# Mutating an antibody Fv against methylated-DNA--protein-cysteine methyltransferase

The target is a bacterial methylated-DNA--protein-cysteine methyltransferase.

Target sequence: MSKHRKTKKDNTKHRVMQAISEIPFGKTISYSQLAKNIGEKGKTRYIASFLKLNAYPIAIPCHRVIKKDGDYGNYALGKELKKYLIEWEKKLIKP

Starting Fv, numbered sequentially along each chain: VH: QVQLKESGPDLVQPSQTLSLTCTVSGFSLDRYFVHWVRQPPGKGLEWVGTLLPGGFTLYNSALKSRLSISRDTSKNQVFLKLSSLETEDTAMYYCTRMNSPRPPYYDPGYWGQGTSVTVSS VL: DIQMTQTTSSLSASLGDRVTFSCRASQDIFNFLNWYQQKPDGTVKLLIFYASRLHSGVPSRFSGSGSGTDYSLTIANLEQEDFATYFCQQVVKLPLTFGSGTKLEIK

Backbone model:
């Protein structure tokens, strides 16, 4: 009981970061879909806030997570760079 | 074969500008990030900055005021310029393509051999 | 800035030994940790990324483990080419930062 509850809280951030690392190059998912994929459907706002503070384009493709309506949303390194990276990746996977 | 090779002067004077070139082969600068990393003698490695596709740059804030990273894609070259040199800028300088995720794959990472730069009167 | 600490500056071992290198981050890095090998001539190669994934062409005697702030690199059955300096790097936050390295020397 106590061991499970302890690791459950620690695992949420790790599951978020692992799931982001698995988003294919040139693809995007929404914050709500990310929350659903890791079994944290009710925590979309928490995940969005966490990613805003930890969005780095080098090893963590946080730029691939966008708003449900298609708006790219905020990015720790700036919206211009996020837009560029998303569009650059999409361009590279087109036939 | 992916290769990166650093070149430039091995001795420069304080207050001058260091100009280094990283020549890449086996990959496109339009598809990959290239980083500059340095290692002062007997010390650890320090990230200097990153060139991204599209000409965007990220700089180590400690160096940002003196630092310029640029490219010539037609020659497969990345450039490092570091102005107002001091003796503590003495280091081995590397360019590197660090690995990045492309699920279900990853892009492999590669390092240049490094070039030694001494800043001395 | 995230500080990466490798408290052991050198290790001595014999051919065929198993050795383990330690690396600690000043905050959680979510397994975004690389391990590198630096030969005496200065050449650097990536060994492990995402804490435990083998980089292309790296022998299976190399393995990585850990999570959170504590990470390890293990080399089983040491071979002659394995005597080098090993350092970790976090890739979660700018500035990217490296450990100071652990030199593996032959006994």
């Amino acid at each position: 009981m106590s061991k499970h509850r302890k690791t459950k809280k620690d695992n949420t951030k790790h599951r978020v970061m692992q799931a982001i690392s698995e988003i294919p190059f040139g693809k995007t998912i929404s914050y709500s879909q990310l929350a659903k994929n890791i079994g944290e459907k009710g925590k979309t706002r928490y995940i969005a806030s966490f990613l805003k503070l930890n969005a780095y384009p080098i090893a963590i493709p946080c730029h691939r997570v966008i708003k449900k309506d298609g708006d790219y949303g905020n990015y720790a390194l700036g919206k211009e760079l996020k837009k560029y990276l998303i569009e650059w990746e999409k361009k590279l996977i087109k036939p | 074969q992916v290769q990166l090779k650093e070149s430039g002067p091995d001795l420069v004077q304080p207050s001058q500008t260091l100009s280094l070139t990283c020549t890449v082969s086996g990959f496109s600068l339009d598809r990959y990030f290239v980083h500059w990393v340095r290692q002062p003698p007997g010390k650890g490695l320090e990230w200097v900055g990153t060139l991204l596709p599209g000409g965007f740059t990220l700089y180590n804030s400690a160096l940002k005021s003196r630092l310029s990273i640029s490219r010539d894609t037609s020659k497969n070259q990345v450039f490092l310029k570091l102005s107002s040199l001091e003796t503590e800028d003495t280091a081995m300088y590397y360019c590197t393509r660090m690995n990045s995720p492309r699920p279900p794959y990853y892009d492999p990472g590669y390092w240049g051999q490094g070039t030694s730069v001494t800043v001395s009167s | 800035d995230i500080q990466m600490t490798q408290t052991t500056s050198s290790l001595s071992a014999s051919l065929g030994d198993r050795v383990t290198f330690s690396c600690r981050a000043s905050q959680d890095i979510f397994n975004f940790l690389n391990w590198y090998q630096q030969k005496p001539d200065g050449t650097v190669k990536l060994l492990i990324f995402y804490a435990s994934r083998l980089h292309s062409g790296v022998p299976s005697r190399f393995s990585g483990s850990g999570s959170g702030t504590d990470y390890s690199l293990t080399i089983a059955n040491l071979e002659q080419e394995d005597f080098a300096t090993y350092f970790c790097q976090q890739v979660v936050k700018l500035p990217l930062t490296f450990g100071s390295g652990t030199k593996l020397e032959i006994k």

Nothing was measured in the laboratory; all structures and effects on binding are model predictions.

## CDR-H3, CDR-H2 and CDR-L1

The first mutant carried heavy-chain Pro108Lys, at a CDR-H3 position with no stable target contact. Computationally, it bound better than the starting design and became the running best. The lysine made no stable contact either, but the Fv shifted: heavy-chain Phe33 and His35 now packed against target Tyr56, and His35 hydrogen-bonded to it. Removing the rigid proline may have helped indirectly, by letting the loop settle differently.

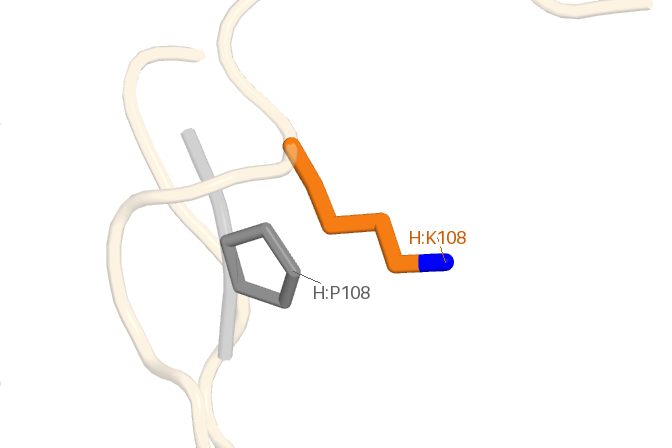
Heavy-chain Pro108Lys, with the old side chain gray and the new one orange; target residues, blue in these close-ups, are too distant to appear. Only one of the repeated predictions is pictured each time, with dashes for its possible hydrogen bonds; the text counts only contacts that most of the models share.

The next mutant combined heavy-chain Gly54Leu with light-chain Phe30Ser. The glycine's backbone had hydrogen-bonded to target Tyr84, and the phenylalanine had rested against target His14 and Met17. The pair appeared to leave predicted affinity far lower. Leu54 packed on target Tyr84 and Trp88 without that bond, heavy-chain Leu52 lost target Leu81, and Ser30 only grazed His14. Crowding at one site or lost hydrophobic cover at the other could have been responsible.

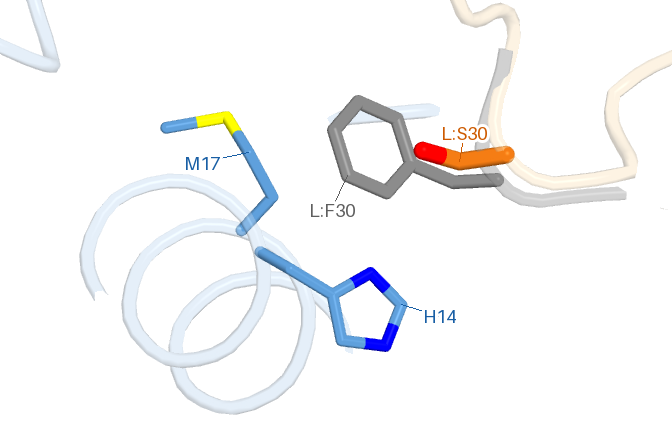
Light-chain Phe30Ser beside target His14 and Met17.

Heavy-chain Ser100Phe enlarged a CDR-H3 residue that had just brushed target Ile58. Introduced into the running best, it was a setback for predicted binding. The ring reached target Phe25 and Ile58, but the Fv moved, and heavy-chain Phe33 and His35 let go of target Tyr56. The new packing probably cost more than it supplied.

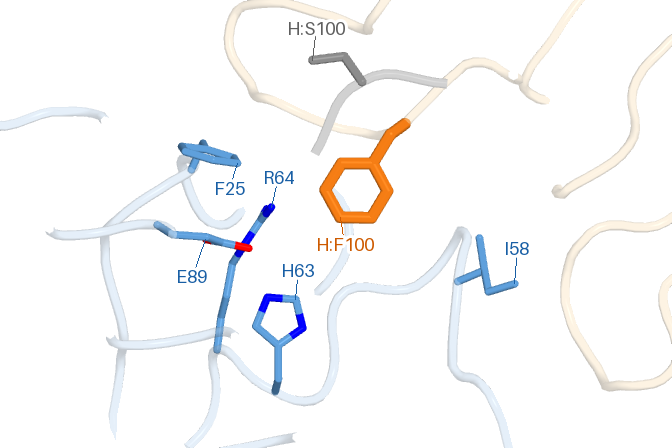
Heavy-chain Ser100Phe near target Phe25 and Ile58, with the old binder laid onto the new pose.

## Around target Tyr56 and Tyr84

Light-chain Lys93Glu reversed a CDR-L3 charge that had skimmed the target loop from Leu53 to Tyr56. Predicted binding moved in neither direction, and the mutation was not kept. The glutamate packed against target Leu53. This stretch has no charged side chains, which may explain its indifference to the sign of the charge.

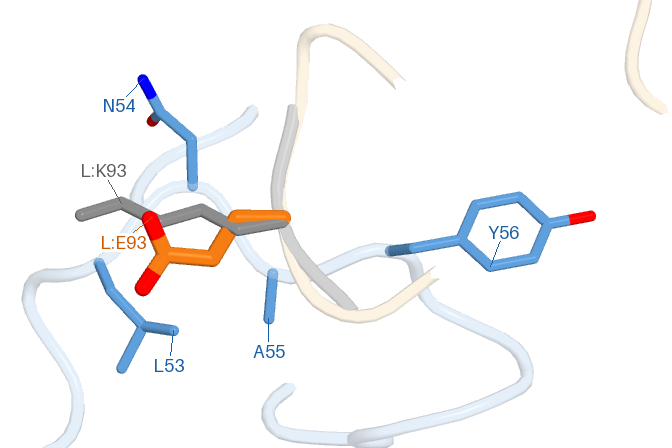
Light-chain Lys93Glu beside target Leu53, Asn54, Ala55 and Tyr56.

Heavy-chain Phe56Pro replaced a CDR-H2 ring that lay across Glu80, Leu81 and Tyr84 of a target helix. In the model, this mutant bound far less well than the running best. Proline touched only Tyr84, and the Fv shifted, breaking the heavy-chain contacts with target Tyr56. Proline was probably too compact to cover the helix face.

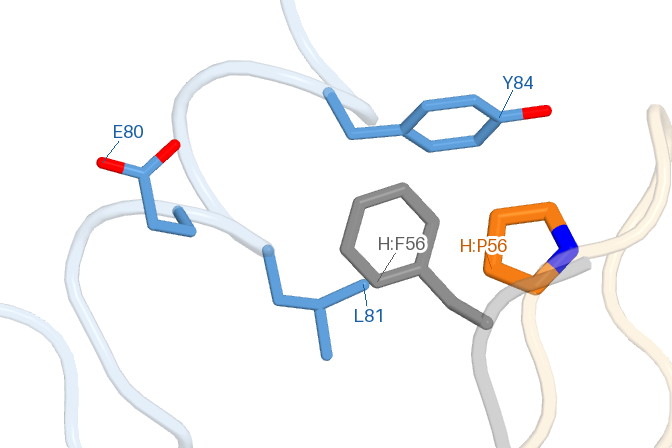
Heavy-chain Phe56Pro against target Glu80, Leu81 and Tyr84.

Heavy-chain His35Trp and Gly54Phe came together, replacing the hydrogen-bond partners of target Tyr56 and Tyr84, respectively. They seemed to leave computed affinity much lower. In a shifted pose, Trp35 found no stable contact, while Phe54 packed on target Tyr84 and Trp88 without the backbone bond. As with leucine at position 54, heavy-chain Leu52 lost target Leu81. This suggested little room for a side chain there, although neither replacement was tested alone.

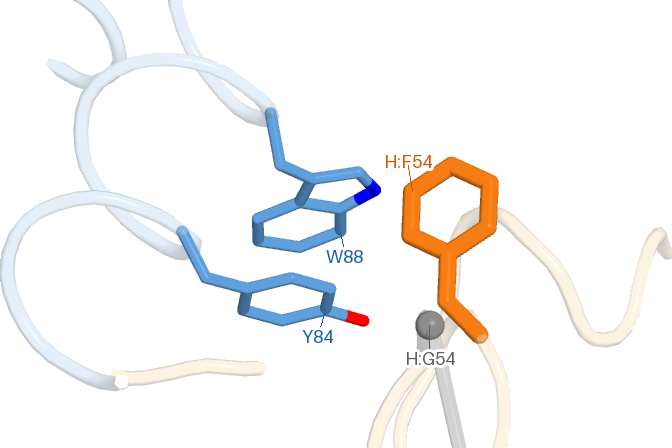
Heavy-chain Gly54Phe next to target Tyr84 and Trp88.

Heavy-chain Arg102Lys was paired with light-chain Leu96Tyr. The arginine had packed on target Phe25 and hydrogen-bonded to the backbone of target Leu92; the leucine had touched target Tyr56. Together they were a large setback for modelled binding. Lys102 held no stable contact, Tyr96 only grazed target Ile58, and target Tyr56 traded its heavy-chain partners for light-chain ones. Lysine's smaller hydrogen-bonding group or tyrosine's bulk could each have contributed.

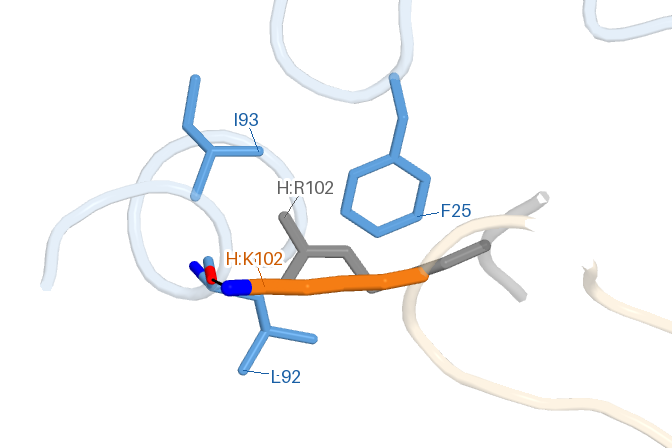
Heavy-chain Arg102Lys with target Phe25, Leu92 and Ile93.

## CDR-H2 and CDR-L3

Heavy-chain Leu58Phe, at a residue touching target Leu77, came with light-chain Lys93Leu, at the lysine skimming the target loop. Predicted binding moved upward, and this mutant became the running best. Phe58 retained Leu77 and added target Pro57 and Leu81, while light-chain Leu93 settled against target Ala55. Both plausibly covered more nonpolar surface, but their contributions could not be separated.

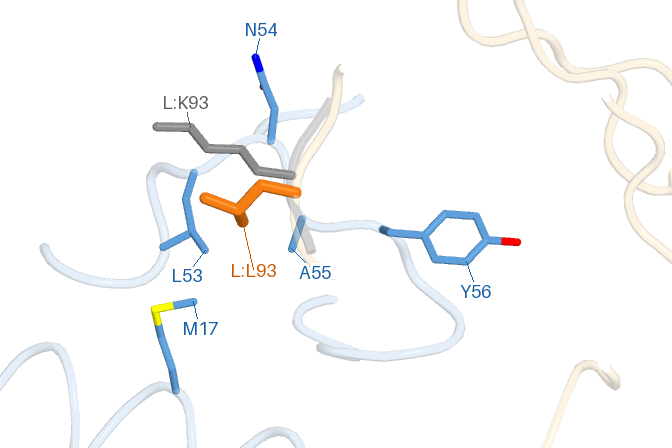
Light-chain Lys93Leu near target Met17 and the loop from Leu53 to Tyr56.

Heavy-chain Pro53Phe altered a residue nestled against target Tyr84 and Trp88. Computationally, the mutant bound much more weakly than the running best. The ring added target Leu85, but heavy-chain Arg31 lost target Leu92 and heavy-chain Phe58 lost target Pro57. The compact proline probably let the neighboring residues seat better.

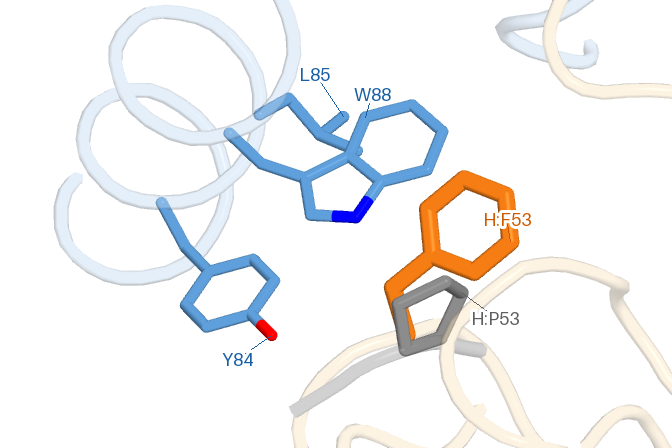
Heavy-chain Pro53Phe among target Tyr84, Leu85 and Trp88.

Light-chain Leu94Met changed a residue that packed on target Tyr56 and Leu77 and shared a backbone hydrogen bond with target Asn54. It appeared to leave predicted affinity about where it was, so leucine stayed. Methionine preserved those interactions and engaged Asn54 further. A hydrophobic side chain of similar reach seemed to do the same job.

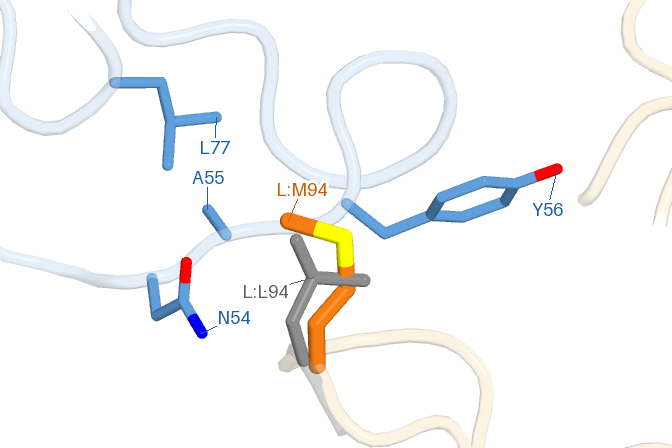
Light-chain Leu94Met with target Asn54, Ala55, Tyr56 and Leu77.

## The aromatic side chains

Heavy-chain Tyr105Leu, at a position without stable target contact, accompanied light-chain Phe32Tyr, whose ring had touched target Ser21 and Ala59. The pair was an improvement for predicted binding and joined the running best. Leu105 still had no stable contact. Tyr32 hydrogen-bonded to the backbone of target Ala59 and packed on Ala59 and Ile60, while heavy-chain Arg102 gained a hydrogen bond to target Ser21. The added hydroxyl offered a plausible explanation, though an indirect effect of Leu105 remained possible.

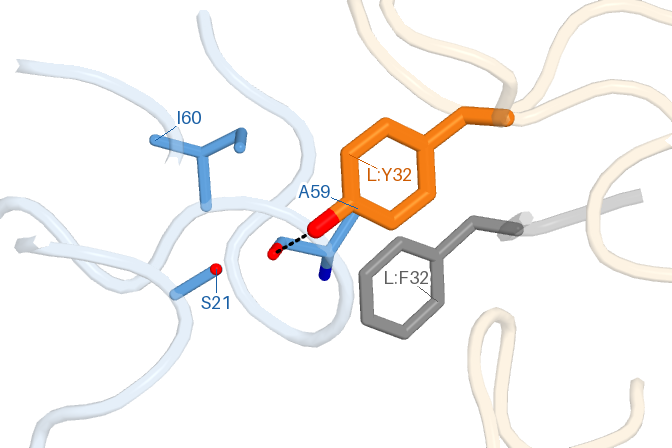
Light-chain Phe32Tyr beside target Ser21, Ala59 and Ile60.

Heavy-chain Phe56Asn exchanged the ring covering target Glu80, Leu81 and Tyr84 for a small amide. Predicted binding went steeply downward. The model could not place this mutant reliably, so its contacts were unknown. Taken with the proline mutant, this suggested that the helix face needed a broad hydrophobic partner.

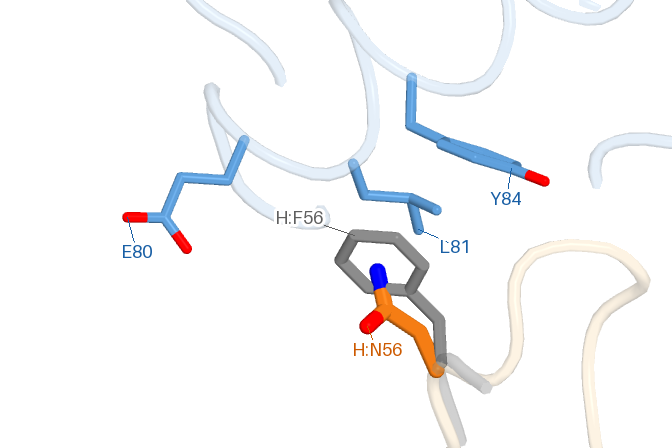
Heavy-chain Phe56Asn, laid onto the earlier design's pose, near target Glu80, Leu81 and Tyr84.

Heavy-chain Phe33Met replaced a CDR-H1 ring spanning target Tyr56, Pro57 and Ile58. In the model, the mutant compared very unfavorably with the running best. Methionine kept Tyr56 and Pro57 but missed Ile58. Hydrophobicity alone was apparently insufficient, and the ring's flat, rigid shape probably mattered.

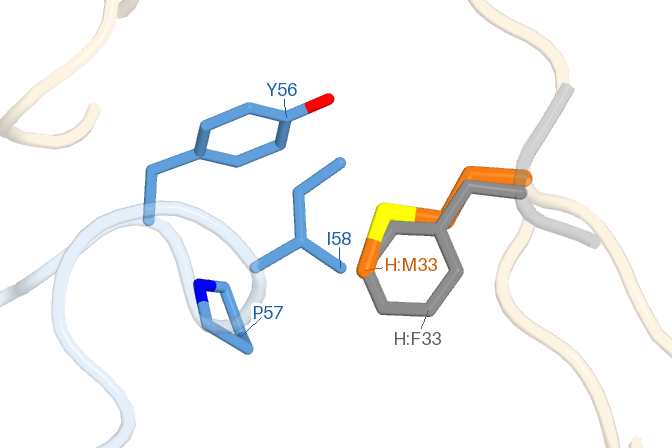
Heavy-chain Phe33Met against target Tyr56, Pro57 and Ile58.

## Target Trp88 and the CDR-L3 contacts

Heavy-chain Asp30Leu and Pro53Tyr changed neighbors of target Trp88: the aspartate had hydrogen-bonded to it through its backbone, and the proline had packed against it. The pair seemed to leave computed affinity far lower. Leu30 kept the bond and packed on target Trp88 and Leu92. Tyr53 reached target Phe25 and Leu85 and hydrogen-bonded to target Glu89. However, the Fv shifted, and heavy-chain Phe33 and His35 lost target Tyr56. As with phenylalanine, a large ring at position 53 may have displaced more valuable contacts.

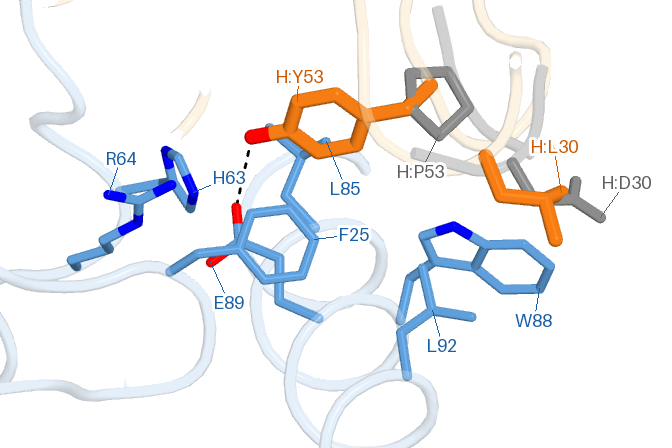
Heavy-chain Pro53Tyr and Asp30Leu near target Phe25, Leu85, Trp88, Glu89 and Leu92, with the old binder laid onto the new pose.

Light-chain Leu94Ser shortened the side chain lying against target Tyr56 and Leu77. It was a setback for predicted binding. Serine kept the backbone bond to target Asn54 but lost both hydrophobic contacts, and heavy-chain Phe58 slipped off target Pro57 and Leu81. Unlike methionine, serine was probably too small and polar to fill this space.

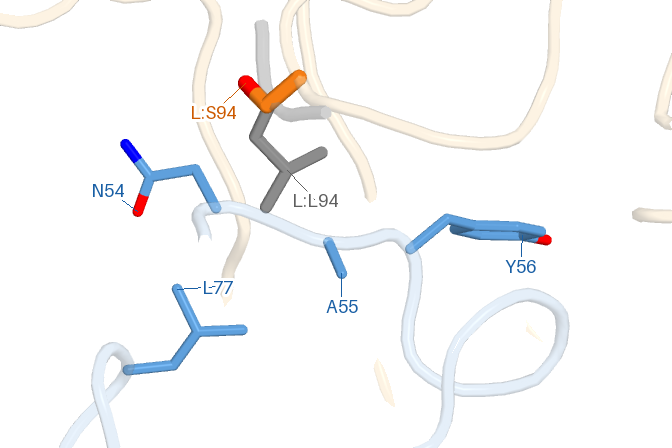
Light-chain Leu94Ser with target Asn54, Ala55, Tyr56 and Leu77.

Heavy-chain Arg31Ser was combined with light-chain Leu96Tyr, replacing residues that had packed on target Leu92 and Tyr56, respectively. Modelled binding moved sharply downward. Ser31 only brushed target Trp88 and Leu92, and Tyr96 again grazed target Ile58. The Fv shifted, and heavy-chain Phe33 and His35 lost their packing and hydrogen bond, respectively, with target Tyr56. Both mutants containing Tyr96 disturbed this site, which implicated its bulk without isolating it.

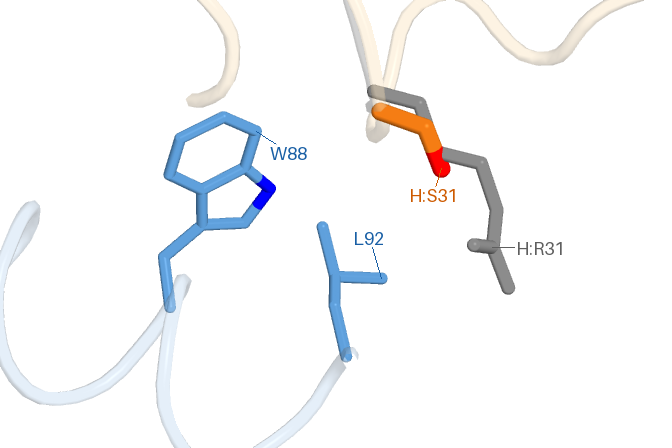
Heavy-chain Arg31Ser beside target Trp88 and Leu92.

Heavy-chain Asp30Ser came with light-chain Leu94Val. The aspartate's backbone had bonded to target Trp88, while the leucine had bonded to target Asn54 and packed on target Tyr56 and Leu77. Computationally, the mutant bound far less well than the running best. Ser30 retained its bond, but Val94 lost Asn54 and Leu77 and only skimmed target Tyr56 and Ile58. Heavy-chain Arg102 also lost its bond to target Ser21. Valine's short, branched shape was a likely cause, though the serine could not be cleared.

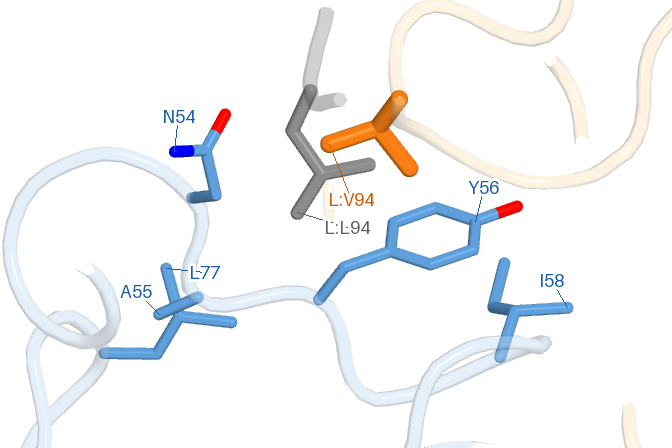
Light-chain Leu94Val near target Asn54, Ala55, Tyr56, Ile58 and Leu77.

## The interface as a whole

The best design overall carried heavy-chain Leu58Phe, Tyr105Leu and Pro108Lys with light-chain Phe32Tyr and Lys93Leu. It was predicted to bind far better than the start, with a confidently modelled interface.

Final sequence: VH: QVQLKESGPDLVQPSQTLSLTCTVSGFSLDRYFVHWVRQPPGKGLEWVGTLLPGGFTFYNSALKSRLSISRDTSKNQVFLKLSSLETEDTAMYYCTRMNSPRPPLYDKGYWGQGTSVTVSS VL: DIQMTQTTSSLSASLGDRVTFSCRASQDIFNYLNWYQQKPDGTVKLLIFYASRLHSGVPSRFSGSGSGTDYSLTIANLEQEDFATYFCQQVVLLPLTFGSGTKLEIK

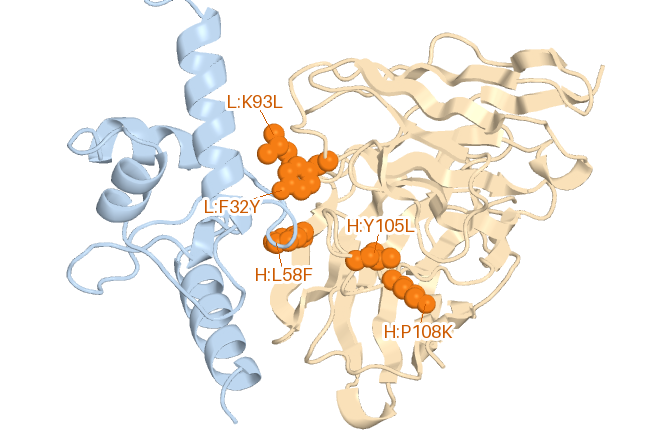
The final complex, with the target pale blue, the binder pale orange and side chains that differ from the start as orange spheres.

On the target loop from Leu53 to Ile60, the predictions favored enclosing Tyr56 with a ring at heavy-chain 33, a hydrogen-bonding histidine at heavy-chain 35, leucine or methionine at light-chain 94 and leucine at light-chain 96. The best design flanked these with light-chain Leu93 against target Ala55 and light-chain Tyr32 bonded to the backbone of target Ala59.

Around target Leu77, Leu81, Tyr84 and Trp88, they favored broad rings at heavy-chain 56 and 58, with compact proline and glycine at 53 and 54. Light-chain Phe30 and heavy-chain Arg31 and Arg102 appeared worth keeping, although each was changed only alongside another mutation.

The predictions argued against bulk at heavy-chain 53 and 100, and less certainly at heavy-chain 35 and 54 and light-chain 96. They also disfavored losing the ring at heavy-chain 33 or 56 and shortening light-chain 94. Whatever new contacts it made, every mutant that broke the heavy chain's hold on target Tyr56 was predicted to bind worse.